# Antibody Fv mutants against 3-deoxy-manno-octulosonate cytidylyltransferase

The target was 3-deoxy-manno-octulosonate cytidylyltransferase from Gammaproteobacteria.

Target sequence: MATLAVKIHEAKELFNPNVVKVLTDKDGYVLYFSRSVIPYDRDQFMGLKDMAKATLAEVYLRHVGIYAYRAGFIKKYVQWAPTQLENLEKLEQLRVLWNGERIHVELAKEVPAVGVDTVEDLEKCGRF

Starting Fv, numbered sequentially along each chain: VH: EVTLKESGPALVKPTQTLTLTCTFSGFSKSISSLLGGWIRQPPGKALEWLANIGVFGTKYYNPSLKNRLTISKDTSKNQVVLTMTNMDPVDTATYYCARGDEDILAVWGQGTMVTVSS VL: DIQMTQSPSSLSASVGDRVTITCLASEDINGALAWYQQKPGKAPKLLIYAADKLQSGVPSRFSGSGSGTDYTLTISSLQPEDFATYYCQQYDKPPWTFGGGTKVEIK

Backbone model:
Amino acid sequence: MATLAVKIHEAKELFNPNVVKVLTDKDGYVLYFSRSVIPYDRDQFMGLKDMAKATLAEVYLRHVGIYAYRAGFIKKYVQWAPTQLENLEKLEQLRVLWNGERIHVELAKEVPAVGVDTVEDLEKCGRF
Amino acid sequence: EVTLKESGPALVKPTQTLTLTCTFSGFSKSISSLLGGWIRQPPGKALEWLANIGVFGTKYYNPSLKNRLTISKDTSKNQVVLTMTNMDPVDTATYYCARGDEDILAVWGQGTMVTVSS
Amino acid sequence: DIQMTQSPSSLSASVGDRVTITCLASEDINGALAWYQQKPGKAPKLLIYAADKLQSGVPSRFSGSGSGTDYTLTISSLQPEDFATYYCQQYDKPPWTFGGGTKVEIK
Repeated sequence: MATLAVKIHEAKELFNPNVVKVLTDKDGYVLYFSRSVIPYDRDQFMGLKDMAKATLAEVYLRHVGIYAYRAGFIKKYVQWAPTQLENLEKLEQLRVLWNGERIHVELAKEVPAVGVDTVEDLEKCGRF
Repeated sequence: EVTLKESGPALVKPTQTLTLTCTFSGFSKSISSLLGGWIRQPPGKALEWLANIGVFGTKYYNPSLKNRLTISKDTSKNQVVLTMTNMDPVDTATYYCARGDEDILAVWGQGTMVTVSS
Repeated sequence: DIQMTQSPSSLSASVGDRVTITCLASEDINGALAWYQQKPGKAPKLLIYAADKLQSGVPSRFSGSGSGTDYTLTISSLQPEDFATYYCQQYDKPPWTFGGGTKVEIK
């Protein structure tokens, strides 16, 4: 199973709860999705009076809610109970992580235009 | 390019159940982002959101419609289906299906006019 | 429910004019605002999302701004093809709600 992310370049986007943030491990597999800022830049953010002036590390990724998965995956997903984690974040993909399945993130250079089909790019990566 | 087409009856009698189907075409070989929503517009009036179904099948409904709505999807047919019970003349509207990423409605069908009358 | 109050309900302007349409949310929507253009007999077309992000293929004369509860759509130089009804929509909290629309007539 695979999804898409882009780098966050603006502090306004990073601190926006309607922008979903994603963390990955060294192999590009998702550690967590959150509407909160992840990871927390402890030394910079604790002293920052104006969040618009934050200097963003390269680790900050915006999740793009496009997925590549095999057709049979949905049959598995619908058998899983809703979780408290997905209900708090309002992020249905958290049920996937809760049940021990992995999601690979493919990085794009730019946010895809809304409604543009990016499924071919995810298929080429072969991670679903 | 993904396109959407609504299908269903143009005329429904009061108290009947309306079933509308949205068919997605132009997908790549994998079905990955079949997020579907329904919006209606009474003649000369504003748009009203009805229901969404998420990529993984999570369902969201407009609470003002008091459980009259059921949304489902069939990924094998590239379809999202809306059922609306107990139709009334005030439900006369153009019904649109739409697809969006992250709750943004970027791609709309052309709409289907549904008239509710005796 | 978040109520979206859109103003004006209609306006007339000349080709080349700067047009401003406002949308007021009943509570903070955290920039989760979209603008749509709708021509008679057609489906709405997305212009702006996330308050200020221009949708692909939309002319650069369209721009969005605002935060919190107050949002604005601007057409910097009105063109003949811009006569339409414009709607704002919040997508911060369900139910997702639309403004009442602004009809733009070119005279």

All structures and binding effects described here were computed, and none was measured.

## Heavy-chain p.Ser30Asn/p.Val55Arg

As a result of heavy-chain p.Ser30Asn/p.Val55Arg, predicted affinity fell, and the starting design remained the running best. Ser30 in CDR-H1 had hydrogen-bonded to target Glu123, and the backbone of Val55 in CDR-H2 to target Tyr69 and Glu92. The mutant could not be placed reliably. A long, charged arginine may have disturbed those backbone bonds, but neither mutation was tested alone.

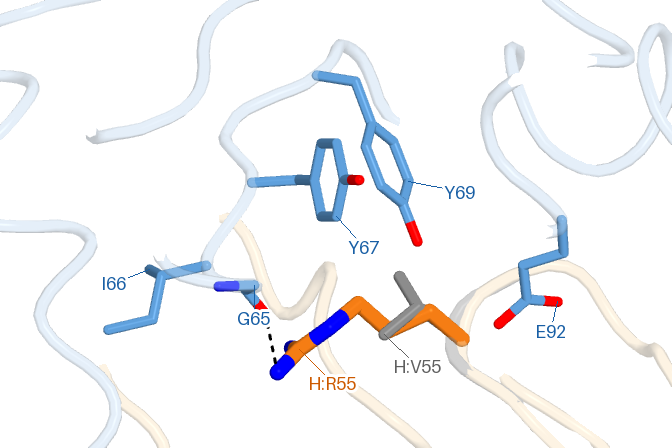
Heavy-chain p.Val55Arg, with the old side chain in gray, the new one in orange and target residues including Tyr67, Tyr69 and Glu92 in blue. Here and below, any dashes link polar atoms that lie close in one sampled model; some don't hold up in repeat predictions, and the text doesn't count them.

## Heavy-chain p.Asp101Ile

Predicted affinity after heavy-chain p.Asp101Ile improved, and the mutant became the running best. In CDR-H3, Asp101 had rested against target Ile66; isoleucine kept that contact and reached target Val114. Replacing a carboxylate with hydrocarbon probably suited these nonpolar neighbors, outweighing the loss of the heavy-chain Val55 backbone bond to target Glu92.

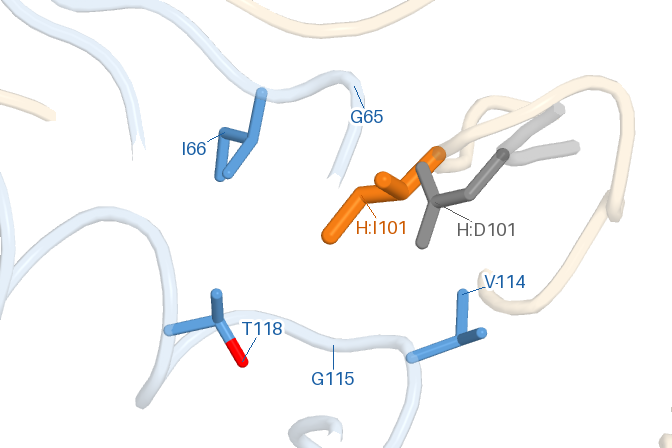
Heavy-chain p.Asp101Ile beside target Gly65, Ile66 and Val114.

## Heavy-chain p.Thr58His / light-chain p.Gly31Asp

Heavy-chain p.Thr58His with light-chain p.Gly31Asp gave a better predicted binder, and both were carried forward. In CDR-H2, His58 lost threonine's hydrogen bond to target Glu92 but stayed against it, while adding packing and a hydrogen bond with target Tyr77. In CDR-L1, Asp31 grazed target Asn16, where glycine had made no lasting contact, and the neighboring Asn30 backbone gained a bond to target Asn18. Either mutation could have supplied the benefit.

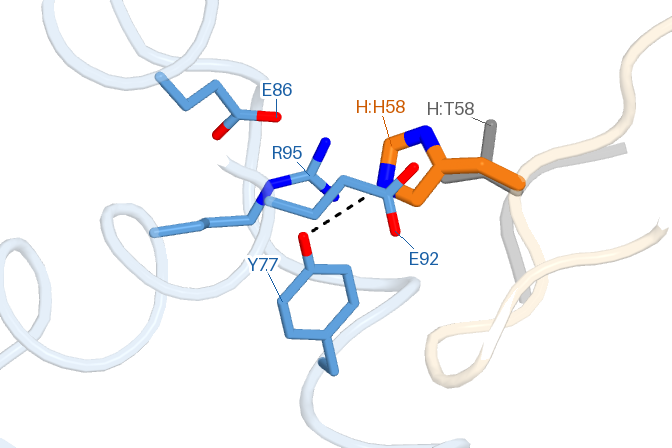
Heavy-chain p.Thr58His beside target Tyr77, Glu92 and Arg95.

## Heavy-chain p.Glu102Leu

In this binder, heavy-chain p.Glu102Leu sharply reduced predicted binding and was dropped. Glu102 in CDR-H3 had formed a salt bridge with target Arg62 and a hydrogen bond to the backbone of target Gly65. A leucine side chain can make neither, which may explain why no dependable binding arrangement emerged.

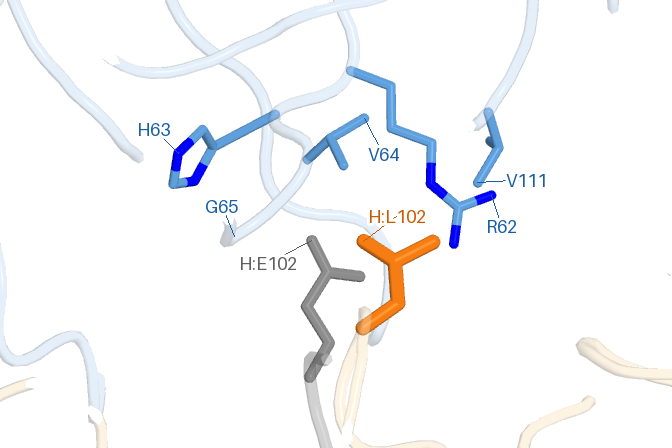
Heavy-chain p.Glu102Leu beside target Arg62, Val64 and Gly65.

## Heavy-chain p.Glu102Met

As a result of heavy-chain p.Glu102Met, predicted affinity declined, so glutamate stayed. Methionine replaced the salt bridge and hydrogen bond with glancing contacts along target Arg62 to Gly65 and at Val111. A new salt bridge between light-chain Lys53 and target Glu10 did not compensate. Together with leucine, this suggested that the site needed a polar group.

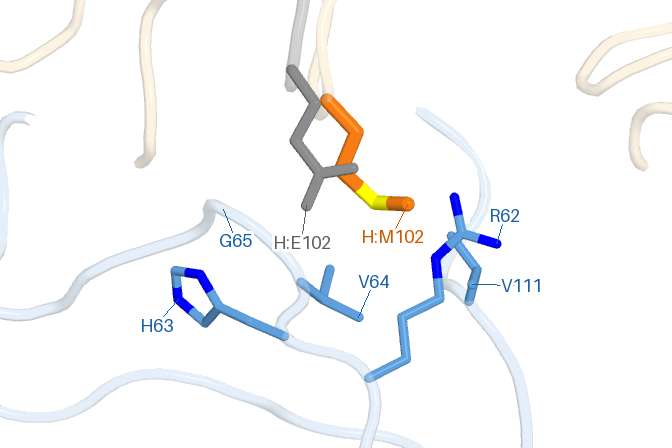
Heavy-chain p.Glu102Met beside target Arg62, Gly65 and Val111.

## Heavy-chain p.Phe27Asp

Modelled affinity after heavy-chain p.Phe27Asp was essentially unchanged, and the running best stood. The CDR-H1 phenylalanine had lain against target Val116, whereas aspartate only brushed target Glu120. The heavy-chain Val55 backbone gained a hydrogen bond to target Tyr69, so the ring's contact was perhaps either minor or compensated for.

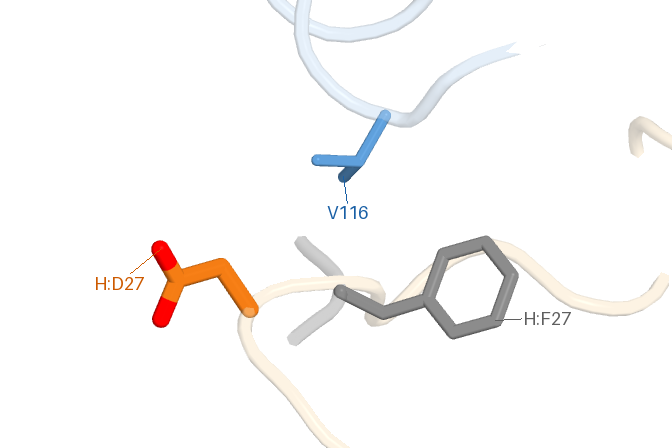
Heavy-chain p.Phe27Asp beside target Val116.

## Heavy-chain p.Ser30Pro/p.Phe56Val/p.Arg99His / light-chain p.Asp31Gly

Heavy-chain p.Ser30Pro/p.Phe56Val/p.Arg99His with light-chain p.Asp31Gly gave a far worse predicted binder, which lacked a trustworthy placement and was discarded. Phe56 in CDR-H2 had nestled among target Met1, Tyr67, Tyr77, Glu92, Gln93 and Val96. By contrast, heavy-chain Ser30 had no stable contact in the running best, and heavy-chain Arg99 and light-chain Asp31 only skimmed target Val114 and Asn16, respectively. Losing the ring was a plausible cause, although proline could also have distorted CDR-H1, and the effects were not separated.

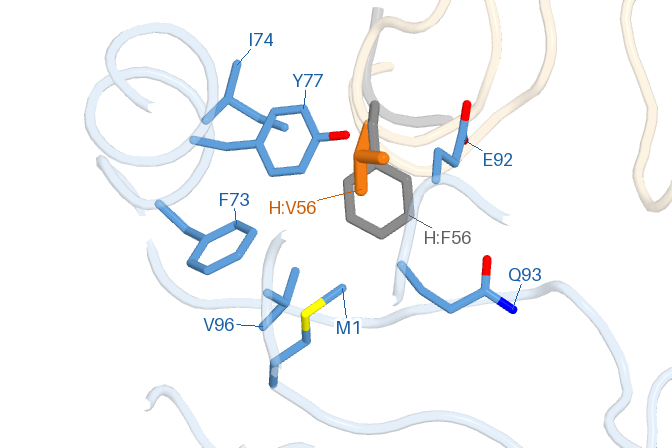
Heavy-chain p.Phe56Val among target Met1, Tyr77, Glu92, Gln93 and Val96.

## Heavy-chain p.Ile101Trp

In this binder, heavy-chain p.Ile101Trp did not appreciably alter predicted binding, so isoleucine was retained. Tryptophan extended the contact with target Ile66 to Val64, Val111 and Val114. Elsewhere, heavy-chain Ile31, His58 and Val107 gained contacts with target Phe128, Arg95 and Gly115, respectively, while heavy-chain Ser32 lost its packing against target Tyr69. The site apparently accepted a larger hydrophobic group without rewarding it.

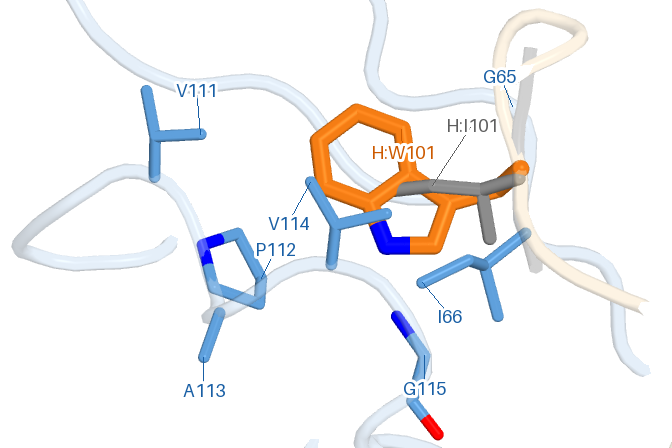
Heavy-chain p.Ile101Trp beside target Ile66, Val111 and Val114.

## Heavy-chain p.Ser32Ile

As a result of heavy-chain p.Ser32Ile, predicted affinity was neither clearly gained nor lost, and serine stayed. This CDR-H1 position exchanged hydrogen bonds and packing with target Tyr69 for nonpolar contacts with target Ile66, Ala68 and Val119. Nearby loop residues also gained contacts with target Val119 and Glu123. The trade appeared roughly even.

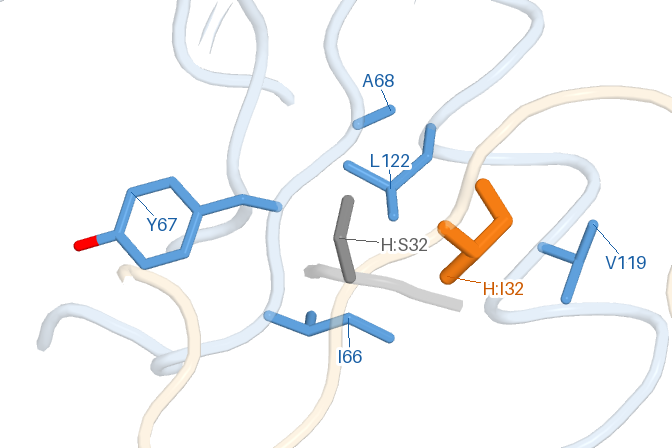
Heavy-chain p.Ser32Ile near target Ile66, Ala68 and Val119, with the old binder laid onto the new pose.

## Heavy-chain p.Ser33Asn

Computed affinity after heavy-chain p.Ser33Asn stayed about level, and the mutation was not kept. Both side chains hydrogen-bonded from CDR-H1 to the backbone of target Tyr67, and asparagine also met target Val119. Either small polar residue seemed adequate.

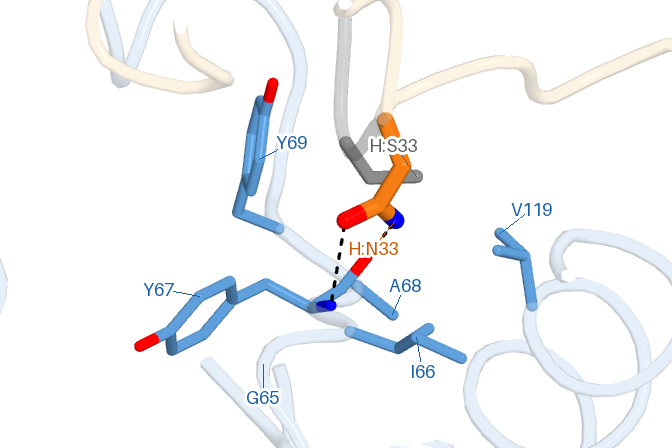
Heavy-chain p.Ser33Asn beside target Tyr67 and Val119.

## Light-chain p.Ala32His

Light-chain p.Ala32His gave a much worse predicted binder and was set aside. Ala32 in CDR-L1 had made only faint contact with target Asn18, and the mutant could not be positioned with confidence. The bulkier imidazole may have crowded the loop's close approach to the target.

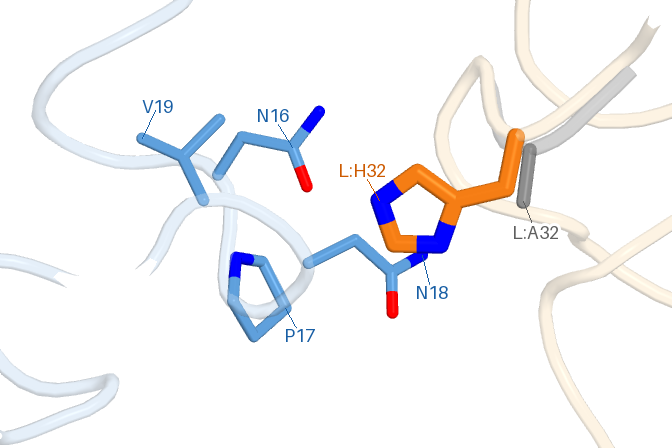
Light-chain p.Ala32His near target Asn16, Pro17 and Asn18, with the mutant laid onto the earlier design's pose.

## Light-chain p.Asn30Ser

In this binder, light-chain p.Asn30Ser left predicted binding about the same and was not adopted. Like asparagine, serine lay against target Pro17 and bonded through its own backbone to target Asn16 and Asn18. Those CDR-L1 bonds did not involve the side-chain amide, which probably made it dispensable.

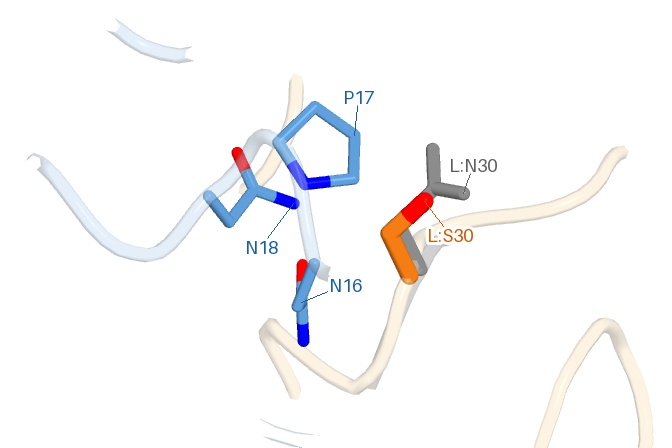
Light-chain p.Asn30Ser beside target Asn16, Pro17 and Asn18.

## Light-chain p.Asn30Tyr

As a result of light-chain p.Asn30Tyr, predicted affinity rose, giving a new running best. The backbone bonds to target Asn16 and Asn18 and the packing against target Pro17 all persisted, so the contacts alone did not explain the gain. Aromatic rings often stack favorably on proline, which might have distinguished tyrosine from asparagine and serine.

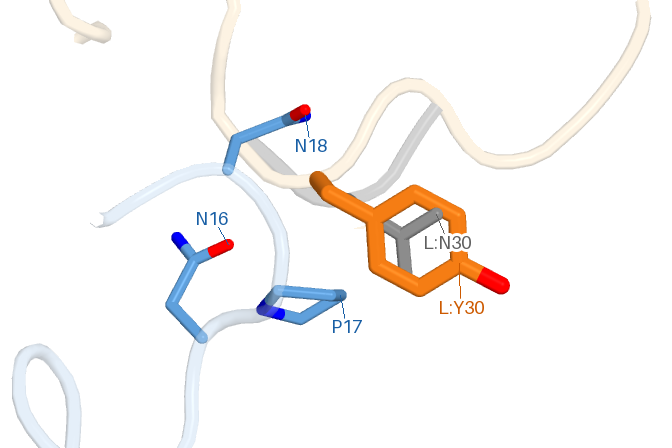
Light-chain p.Asn30Tyr beside target Asn16, Pro17 and Asn18.

## Heavy-chain p.Tyr60Phe / light-chain p.Tyr49Trp

Predicted affinity after heavy-chain p.Tyr60Phe with light-chain p.Tyr49Trp was little changed, and neither was kept. Without the hydroxyl, Phe60 in CDR-H2 lost a hydrogen bond to target Glu92 and merely grazed it. In the light-chain framework, Trp49 contacted target Val111 instead of Val114. Heavy-chain Ile104 also lost contact with target Val114, while heavy-chain Ser32 gained a hydrogen bond to target Tyr69. These shifts may have cancelled out.

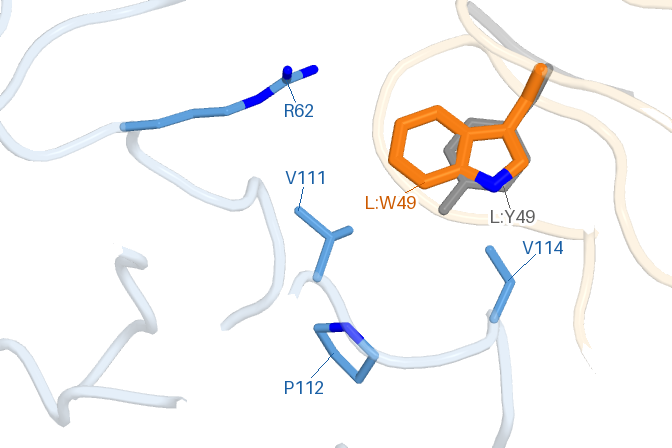
Light-chain p.Tyr49Trp beside target Val111, Pro112 and Val114.

## Heavy-chain p.His58Thr/p.Glu102Asp/p.Ala106Gln / light-chain p.Pro94Thr

Heavy-chain p.His58Thr/p.Glu102Asp/p.Ala106Gln with light-chain p.Pro94Thr gave a better predicted binder, which became the running best. In the heavy chain, the restored Thr58 gave up target Tyr77 and again hydrogen-bonded to target Glu92. The shorter Asp102 kept the bond to the target Gly65 backbone, but lost glutamate's packing and its salt bridge with target Arg62. Gln106 in CDR-H3 sat against target Val114, as alanine had. Light-chain position 94 in CDR-L3 had no persistent contact before or after.

Elsewhere, heavy-chain Val2 gained contact with target Val114, while heavy-chain Phe56, Tyr60 and Ile104 lost interactions with target Val96, Glu92 and Val114, respectively. The contacts did not account for the improvement, and no single mutation could be credited.

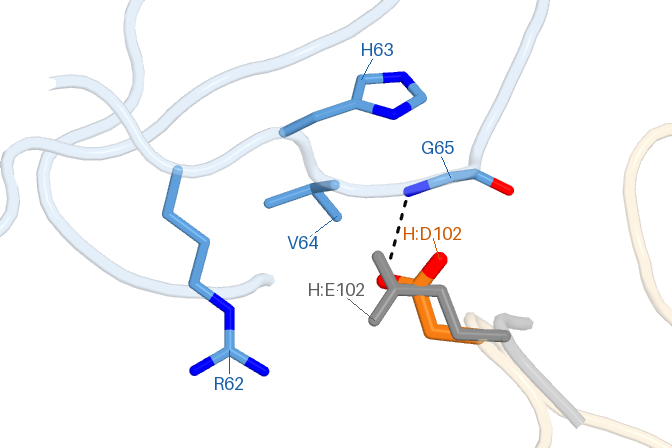
Heavy-chain p.Glu102Asp beside target Arg62, Val64 and Gly65.

## Heavy-chain p.Ile101Asn

In this binder, heavy-chain p.Ile101Asn reduced predicted binding, so isoleucine remained. Ile101 had leaned on target Gly65 and Val114, whereas asparagine met only target Ile66. Heavy-chain Val2 lost target Val114 and heavy-chain Ser30 lost its bond to target Glu123, although heavy-chain Phe27 reached target Asp117. As with the original aspartate, a polar side chain seemed poorly matched to this patch.

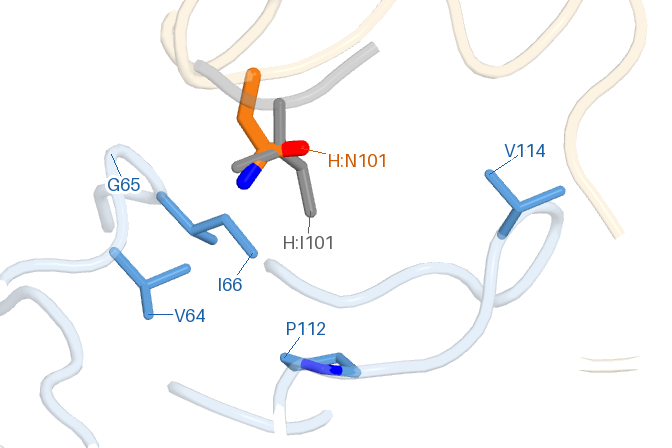
Heavy-chain p.Ile101Asn beside target Gly65, Ile66 and Val114.

## The overall best design

The best design was the mutant produced by heavy-chain p.His58Thr/p.Glu102Asp/p.Ala106Gln with light-chain p.Pro94Thr. It was predicted to bind far better than the start, with a confidently modelled interface. Its net changes were heavy-chain p.Asp101Ile/p.Glu102Asp/p.Ala106Gln and light-chain p.Asn30Tyr/p.Gly31Asp/p.Pro94Thr.

Final Fv: VH: EVTLKESGPALVKPTQTLTLTCTFSGFSKSISSLLGGWIRQPPGKALEWLANIGVFGTKYYNPSLKNRLTISKDTSKNQVVLTMTNMDPVDTATYYCARGIDDILQVWGQGTMVTVSS VL: DIQMTQSPSSLSASVGDRVTITCLASEDIYDALAWYQQKPGKAPKLLIYAADKLQSGVPSRFSGSGSGTDYTLTISSLQPEDFATYYCQQYDKTPWTFGGGTKVEIK

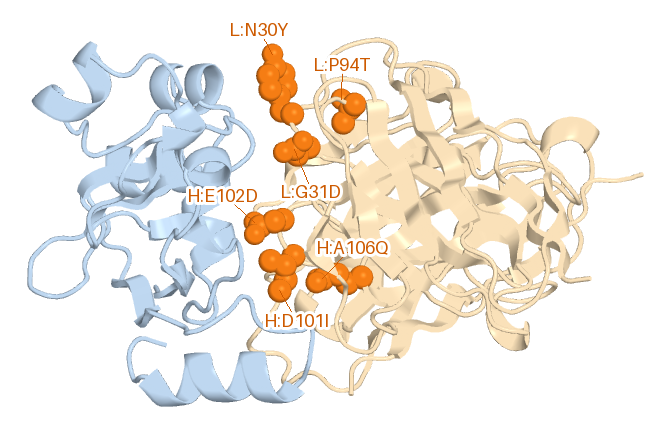
The final complex, with the target in pale blue, the binder in pale orange and side chains that differ from the start as orange spheres.

## What the predictions favored

In heavy-chain CDR-H3, the predictions favored a hydrophobic residue at 101 near target Ile66 and Val114, with isoleucine sufficient. Heavy-chain Val2, Leu34, Gln106 and Val107 also gathered around that target valine. Heavy-chain 102 did best as an acidic residue bonding to the target Gly65 backbone, and the best design managed without the salt bridge to target Arg62. It retained small polar residues at heavy-chain 32 and 33 and aromatic heavy-chain Phe56 against target Tyr67 and Tyr77, although that ring's contribution was never isolated.

On the light chain, the predictions favored tyrosine at 30 against target Pro17, with backbone bonds to target Asn16 and Asn18. Light-chain Asp52 and Asp92 added a salt bridge to target Lys12 and a hydrogen bond to target Asn18, respectively.

The predicted choices to avoid were aspartate or asparagine at heavy-chain 101, nonpolar residues at heavy-chain 102 and a bulky residue such as histidine at light-chain 32. Arginine at heavy-chain 55 and valine at heavy-chain 56 were also suspect, though both were tested only alongside other mutations.